# Mutating a helical minibinder against a type I restriction endonuclease subunit

The target was subunit R of a type I restriction endonuclease from Cyclobacteriaceae, possibly a single domain of it.

Target sequence: MNQEDFPPFPFPQLTIPTFEPRLDFKEDKWWIFDSLRKKFLVLTPEEWVRQHWIQFLILGKNYPKGLFSIEKGMKYNSLQKRTDVLVFDRNGLPYLLIECKAPEVKLNAQVLSQAMTYLHRIECPHLILSNGLNHLVFSWSEKENKLLQSQDLPKSPN

Starting binder, 63 residues: MFSEESEEDFLEEFKEFLEFFIQAYAIFKALYDNSDDPEDRRELIEEFLKILKELFEEFLKSQ

Co-folded model of the target and the binder:
Amino acid sequence: MNQEDFPPFPFPQLTIPTFEPRLDFKEDKWWIFDSLRKKFLVLTPEEWVRQHWIQFLILGKNYPKGLFSIEKGMKYNSLQKRTDVLVFDRNGLPYLLIECKAPEVKLNAQVLSQAMTYLHRIECPHLILSNGLNHLVFSWSEKENKLLQSQDLPKSPN
Amino acid sequence: MFSEESEEDFLEEFKEFLEFFIQAYAIFKALYDNSDDPEDRRELIEEFLKILKELFEEFLKSQ
């Protein structure tokens, strides 16, 4: 691997706060270190968005690392892809779900369908839909007893 | 006609269905408002109506 002559990095700058990624280039692909799984993952546009959210929540919002769900080695199908970030509260209940899409993917009907699948299965007070450039945040409002679009990110669970 | 106990159960289940529908609508509206492409908006409407139909059918089965 040529450290001084790394191939072009094809992943765009996002609107999520930056972090210092641990990167490697091998097998003609970029890889990124996932501090939750403690291993390198193949870096895709979607994984780029996901890792930005994980690190922003941990470093920027003081989310406890131990509350993140660690989903094991799923290869695929479309229903089993691990494009989400799931954070639990200290009582072990779902707290925040983030649906991550690649930056070139519009937030459209497919995202609606996938978000509804999560809401049907998981009662989660906070939901974020993000392609790394545009973000939609929803939080349960106790006052209005319904889910509302929010301009603020949820606070760290405890 | 339902008994009073059966009517209370139905109304509570119907309220839960409506609450889930309201959550679904909030997400749909945000995605719709975020889009400026008419075809994407049409697909969002179609997907929302499909989801609503499926939710309503599931509610009826639970009765």
């Amino acid at each position: 691997m040529n450290q001084e002559d790394f191939p072009p990095f094809p992943f765009p700058q996002l609107t999520i706060p930056t972090f210092e990624p641990r990167l490697d280039f091998k097998e003609d692909k970029w890889w990124i270190f996932d501090s939750l799984r403690k291993k390198f993952l193949v870096l895709t546009p979607e994984e780029w968005v996901r890792q930005h959210w994980i690190q922003f929540l941990i470093l920027g919002k003081n989310y406890p690392k131990g509350l993140f769900s660690i989903e094991k080695g799923m290869k695929y199908n479309s229903l089993q892809k691990r494009t989400d970030v799931l954070v639990f509260d200290r009582n072990g209940l779902p707290y925040l779900l983030i649906e991550c899409k690649a930056p070139e993917v519009k937030l459209n009907a497919q995202v609606l369908s996938q978000a509804m699948t999560y809401l049907h299965r998981i009662e989660c007070p906070h939901l974020i839909l993000s392609n790394g450039l545009n973000h939609l945040v929803f939080s349960w409002s106790e006052k209005e007893n319904k889910l509302l679009q929010s301009q603020d990110l949820p606070k760290s669970p405890n | 006609m339902f008994s009073e106990e059966s009517e209370e159960d139905f109304l509570e289940e119907f309220k839960e269905f409506l609450e889930f529908f309201i959550q679904a609508y909030a997400i749909f509206k945000a995605l719709y408002d975020n889009s400026d492409d008419p075809e994407d908006r049409r697909e969002l409407i179609e997907e929302f109506l499909k989801i609503l139909k499926e939710l309503f059918e599931e509610f009826l089965k639970s009765q």

The site was largely hydrophobic. A target helix presented L112, M116 and L119, neighbouring strands added L136, F138, W140 and L147, and a loop carried K106 and N108. The binder laid its first helix across the target's helix and strands, and its second along the target's helix and loop.

All structures and effects on binding described here were computed, not measured. Each step mutated the best design so far, called the parent sequence.

## Step 1: A30M

Binder A30, in the first helix, rested against target F138. The A30M variant was predicted to underperform the parent sequence by a wide margin and was dropped. It could not be placed reliably on the target, perhaps because there was too little room for methionine over the strands.

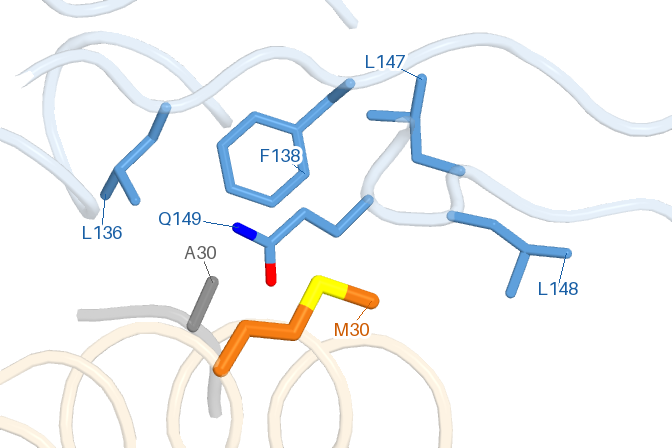
A30M, with the old side chain in gray, the new one in orange, and target residues including L136, F138 and L147 in blue. In every panel, a dashed line is a polar contact in that particular model; a bond that most other predictions lack is treated as absent in the text.

## Step 2: I51W

In the second helix, binder I51 touched target L112 and M116. Introducing I51W left predicted affinity about the same, so isoleucine stayed. Tryptophan contacted only M116, while binder F48 gained a contact with that residue and binder F20 lost one. The packing seems to have been redistributed without net benefit.

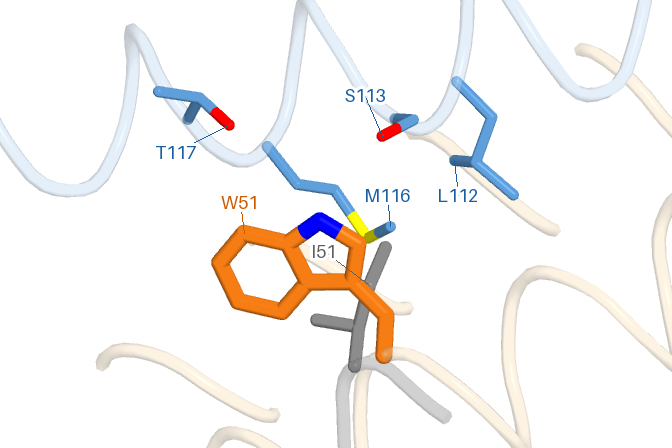
I51W beside target L112, S113, M116 and T117.

## Step 3: L44A

Binder L44, also in the second helix, sat against target N108, A109 and L112. Predicted binding worsened with L44A, and leucine was retained. No dependable bound arrangement emerged; alanine's single methyl group probably left unfilled the space that leucine had occupied.

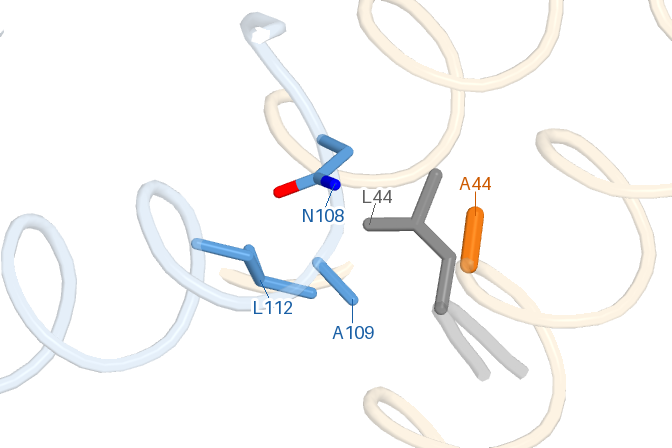
L44A with target N108, A109 and L112.

## Step 4: A24M

Binder A24 faced target M116 from the first helix. For this binder, A24M was roughly neutral in the predictions and was not adopted. Methionine still met M116. Elsewhere, binder F48 picked up target L112, and binder L31 lost target L129. The position apparently accommodated a flexible nonpolar chain without profiting from it.

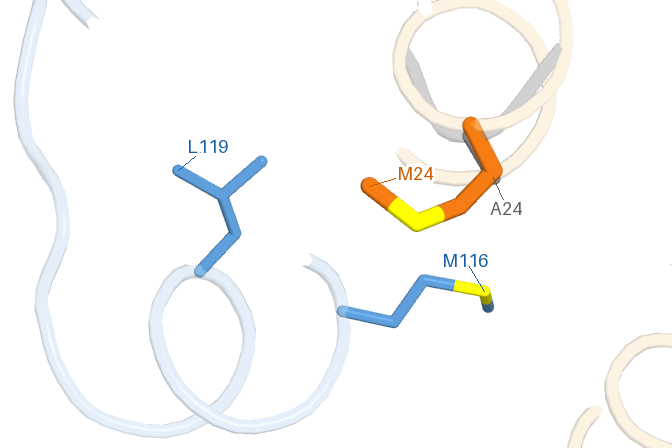
A24M near target M116 and L119.

## Step 5: L31V/D40E

Binder L31, in the first helix, nestled among target L107, L112, L129 and L136, while binder D40, in the second, formed a salt bridge with target K106. L31V/D40E was computed to underperform the parent sequence and was discarded. Its placement was uncertain. Valine may have reached the leucine cluster poorly, but the two mutations' effects could not be separated.

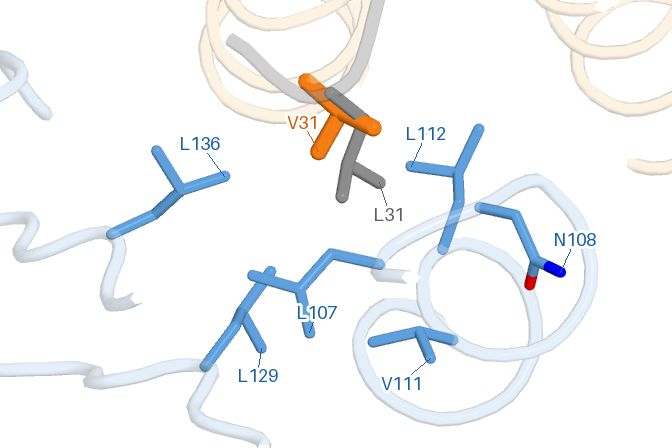
L31V among target L107, L112, L129 and L136.

## Step 6: D40V

This step changed only binder D40, the salt-bridge partner of target K106. Introducing D40V raised predicted affinity, and the variant became the parent sequence. Valine gave up the ion pair and lay against target N108. Exposed salt bridges often contribute little because water competes for both charges, so the new packing may have been worth more, especially with binder D37 still available to K106.

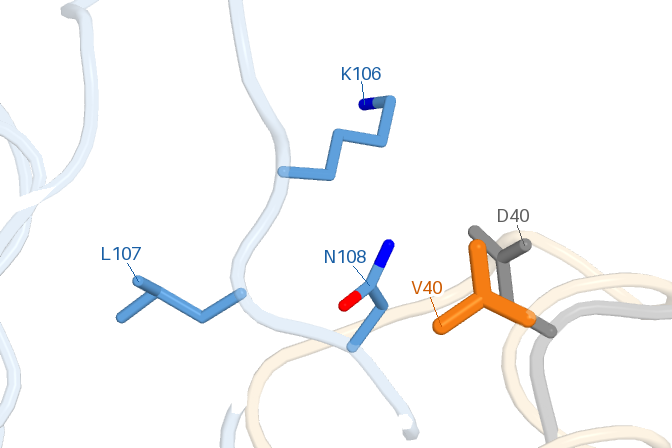
D40V next to target K106, L107 and N108.

## Step 7: A24V/L31V

Binder A24 touched target M116, and binder L31 reached into the target's leucine cluster. Modelled binding worsened sharply with A24V/L31V, and neither mutation was kept. No convincing complex was found. Valine's branched beta carbon suits helices relatively poorly, which could have mattered at either position. Suspicion fell on L31V, shared with step 5, although it was never tested alone.

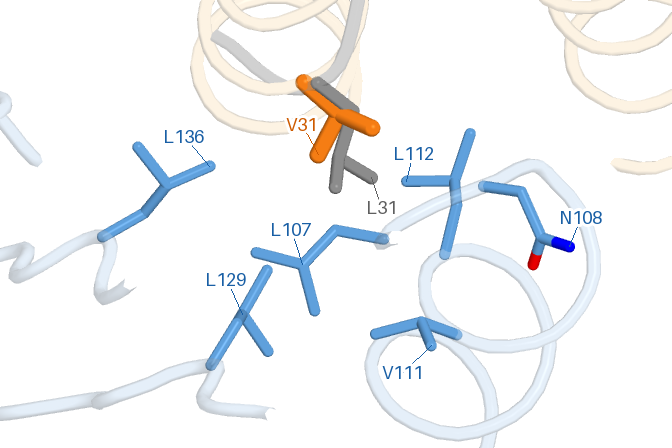
L31V with target L107, V111, L112, L129 and L136.

## Step 8: L44Q

Binder L44 covered target N108, A109 and L112, where the loop joined the helix. L44Q was predicted to hinder binding severely and was rejected. The binding geometry was left unresolved. Glutamine is close to leucine in size but ends in a polar amide, suggesting that this spot needed nonpolar character as well as volume.

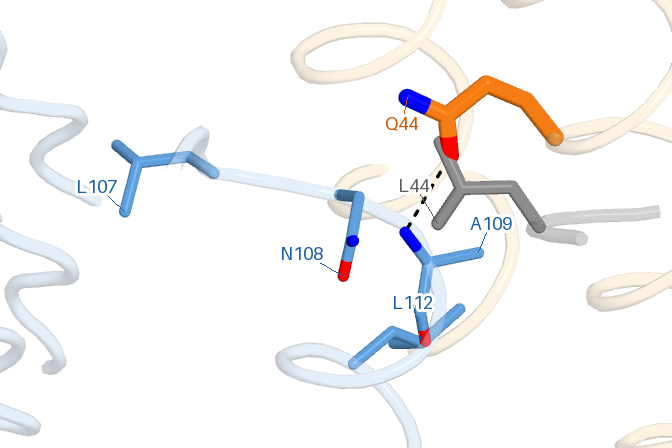
L44Q beside target L107, N108, A109 and L112.

## Step 9: Q23W

In the parent sequence, binder Q23 of the first helix only grazed target M116, L119, W140 and L147. The Q23W variant fell short of its parent in predicted binding, so glutamine stayed. Tryptophan did settle against W140 and L147, and the contacts therefore did not explain the decline.

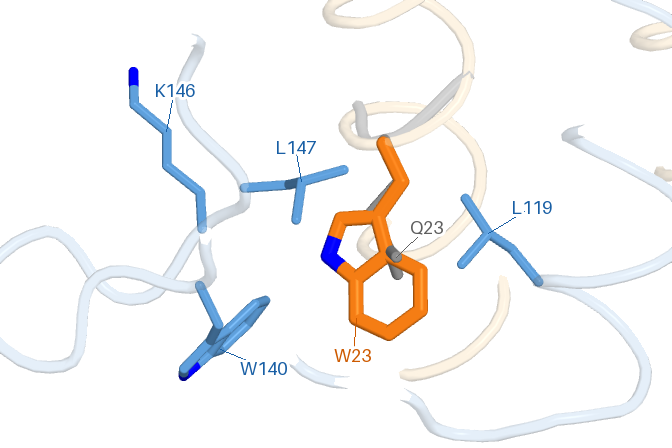
Q23W near target L119, W140, K146 and L147.

## Step 10: A24E

Binder A24 presented a methyl group to target M116. Introducing A24E greatly lowered predicted affinity, and alanine was kept. The variant had no trustworthy bound position. Since methionine had been tolerated here, the likelier problem was burying a negative charge against a nonpolar surface, rather than length alone.

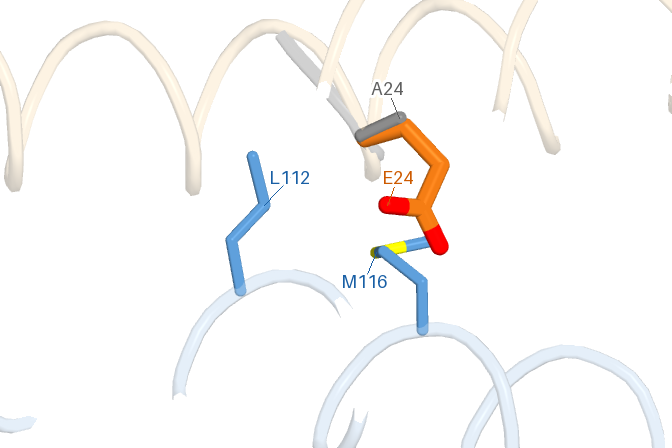
A24E laid onto the earlier design's pose, with target L112 and M116.

## Step 11: E58P

Binder E58, late in the second helix, hydrogen-bonded to target H120. Predicted binding held about level with E58P, and the parent sequence was unchanged. Proline made no consistent target contact, while binder I27 gained contacts with target A115 and L119. Proline usually disrupts helices, but may have cost little so near the chain's end.

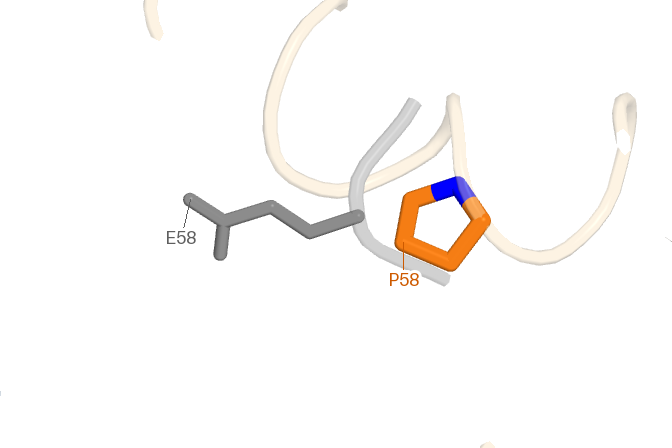
E58P, with the old binder laid onto the new pose and no target residue close enough to draw.

## Step 12: L44R/E47M

Binder L44 and E47 both touched target A109 and L112; L44 also met target N108, and E47 hydrogen-bonded to target S113. For this binder, L44R/E47M strongly hindered modelled binding and was set aside. No reliable complex resulted. A charge at position 44 was a plausible cause, given the earlier substitutions there, but removing the glutamate's hydrogen bond could also have contributed.

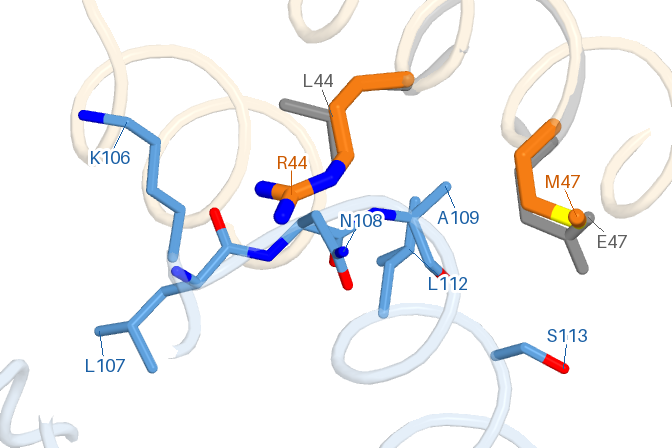
L44R/E47M laid onto the earlier design's pose, near target N108, A109, L112 and S113.

## Step 13: A30N

This step returned to binder A30, opposite the ring of target F138. A30N was predicted to trail the parent sequence by a long way and was not carried forward. Its position on the target remained unclear. With polar asparagine and nonpolar methionine faring alike, limited space was the simplest inference.

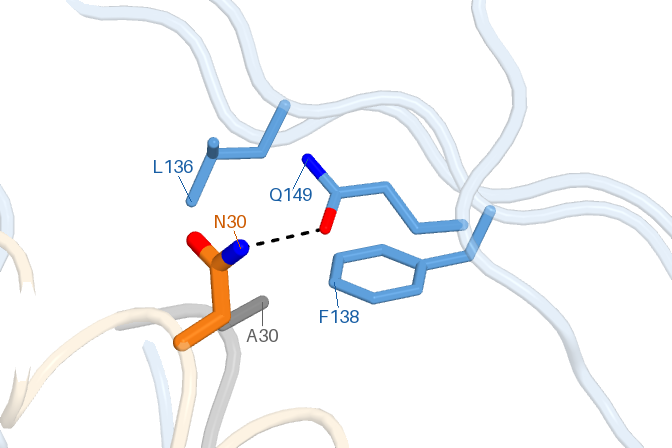
A30N facing target L136, F138 and Q149.

## Step 14: E19R

Binder E19, in the first helix, had no persistent contact with the target. Introducing E19R raised predicted affinity greatly, and it joined D40V in the parent sequence. Arginine lay against target W140. Its long chain and flat, positive end suit aromatic rings, so a cation–π interaction may have contributed, as might the charge reversal near target E123.

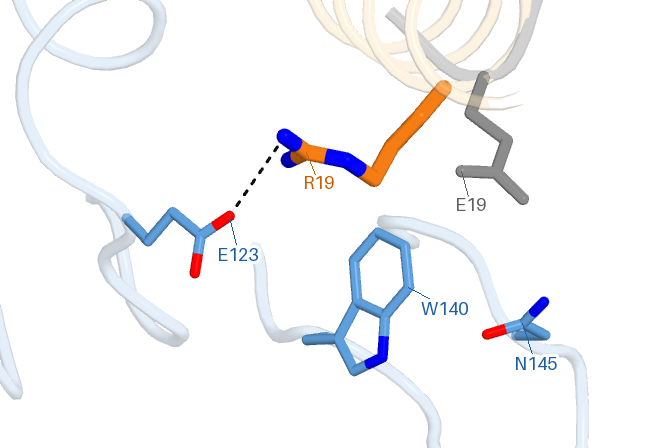
E19R with target E123, W140 and N145.

## Step 15: F20N/I27M

In the first helix, binder F20 leaned on target H120, and binder I27 fitted among target L112, L127, F138 and L147. Computed binding became much worse with F20N/I27M, and both were discarded. Asparagine merely brushed target M116. Methionine lost L112 but added target M116 and L119, and binder Q23 gained a hydrogen bond to the backbone of target L147. Lost nonpolar bulk at position 20 or altered fit at 27 could have outweighed those additions.

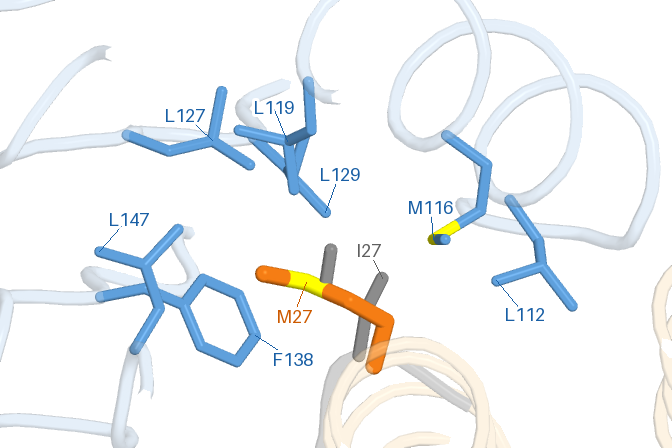
I27M among target L112, M116, L119, L127, F138 and L147.

## Step 16: A26E

Binder A26, in the first helix, lightly touched target F138 and L147. A26E was predicted to be essentially neutral for binding and was not retained. Glutamate reached target K146 and formed a salt bridge with it. The attraction may have only repaid the cost of drawing the charges partly out of water.

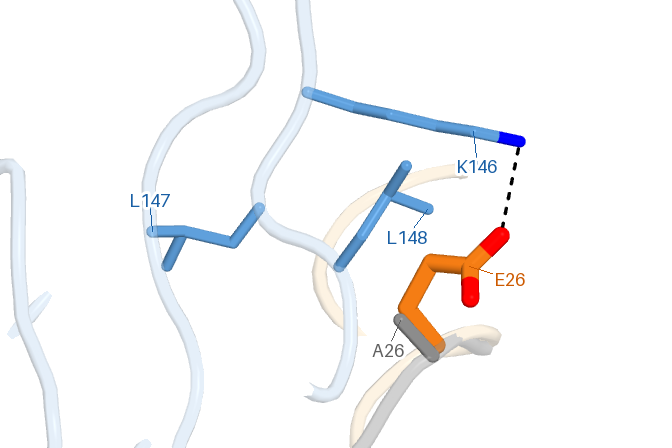
A26E beside target K146, L147 and L148.

## Step 17: E16K/F20L

Binder E16, in the first helix, made no lasting target contact, while binder F20 touched target H120. E16K/F20L was predicted to outperform the parent sequence, and both mutations were carried forward. Leucine contacted target M116 as well as H120, binder I22 gained target W140, and lysine found no stable partner. Better leucine packing was a reasonable explanation, but a longer-range charge effect from E16K could not be excluded.

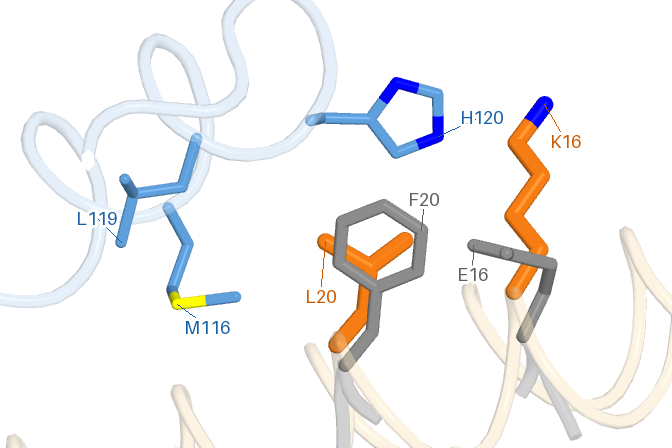
E16K/F20L with target M116, L119 and H120.

## Step 18: F28N

Binder F28, in the first helix, rested on target L112. Introducing F28N kept predicted affinity about where it was, and phenylalanine stayed. Asparagine also touched L112, suggesting that the aromatic ring was dispensable where several other binder residues already surrounded that leucine.

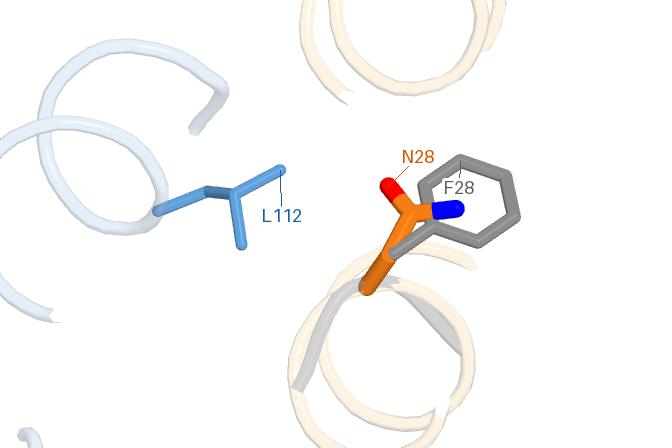
F28N next to target L112.

## Step 19: E43V/E47W

In the second helix, binder E43 skimmed target A109, while binder E47 contacted target A109, L112 and S113, hydrogen-bonding to the serine. Predicted binding worsened with E43V/E47W, and the pair was dropped. Valine still only skimmed A109. Tryptophan touched target A109, Q110 and S113 without the hydrogen bond, and both it and binder F28 lost contact with L112. These losses may explain the decline, although neither mutation was tested alone.

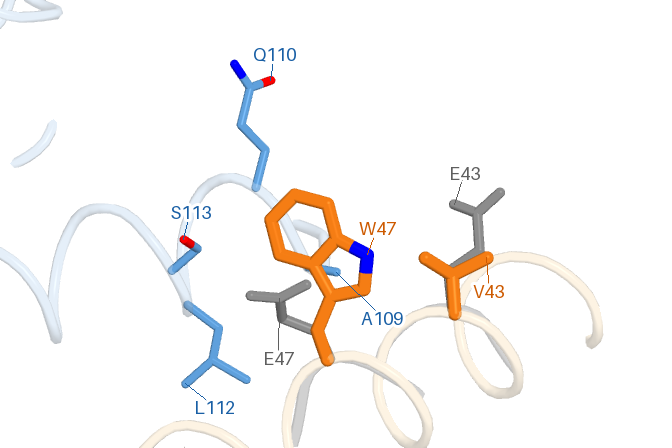
E43V/E47W near target A109, Q110, L112 and S113.

## The final design and what the target wants

The best design came from step 17 and carried E16K/E19R/F20L/D40V. It was predicted to bind far better than the starting binder, with a confidently modelled interface.

Final sequence: MFSEESEEDFLEEFKKFLRLFIQAYAIFKALYDNSDDPEVRRELIEEFLKILKELFEEFLKSQ

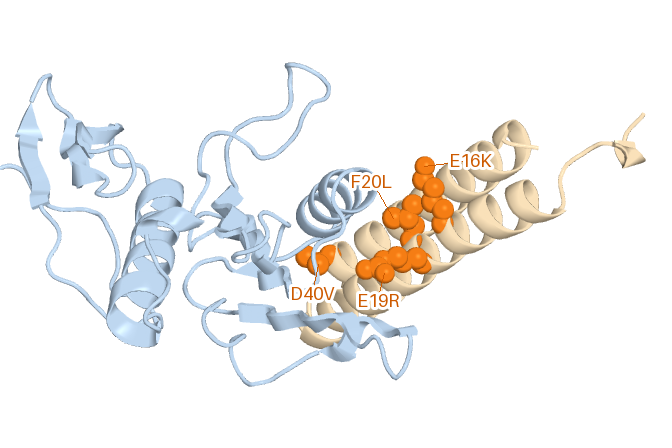
The whole final complex, with the target in pale blue, the binder in pale orange and the side chains of E16K/E19R/F20L/D40V as orange spheres.

The predictions favored a closely fitted nonpolar core, with binder I27, L31 and L44 gathered around target L112. The evidence was clearest for leucine at 44, since 27 and 31 changed only alongside other positions. They also favored alanine at binder position 30, against target F138, and alanine or flexible methionine at 24, against target M116.

Around that core, the preferred binder residues were arginine at 19 for target W140 and valine at 40 for target N108. Leucine at 20, touching target M116 and H120, was favored together with lysine at 16. Glutamate at 47, bonded to target S113, appeared worth keeping, though only paired mutations tested it. Binder positions 26, 28, 51 and 58 each tolerated the one substitution tried.

The predictions argued against enlarging binder A30, shrinking L44 or making it polar, placing a negative charge at 24, and putting tryptophan at 23. Extra contacts, even a new salt bridge, were not by themselves a sign of better predicted binding.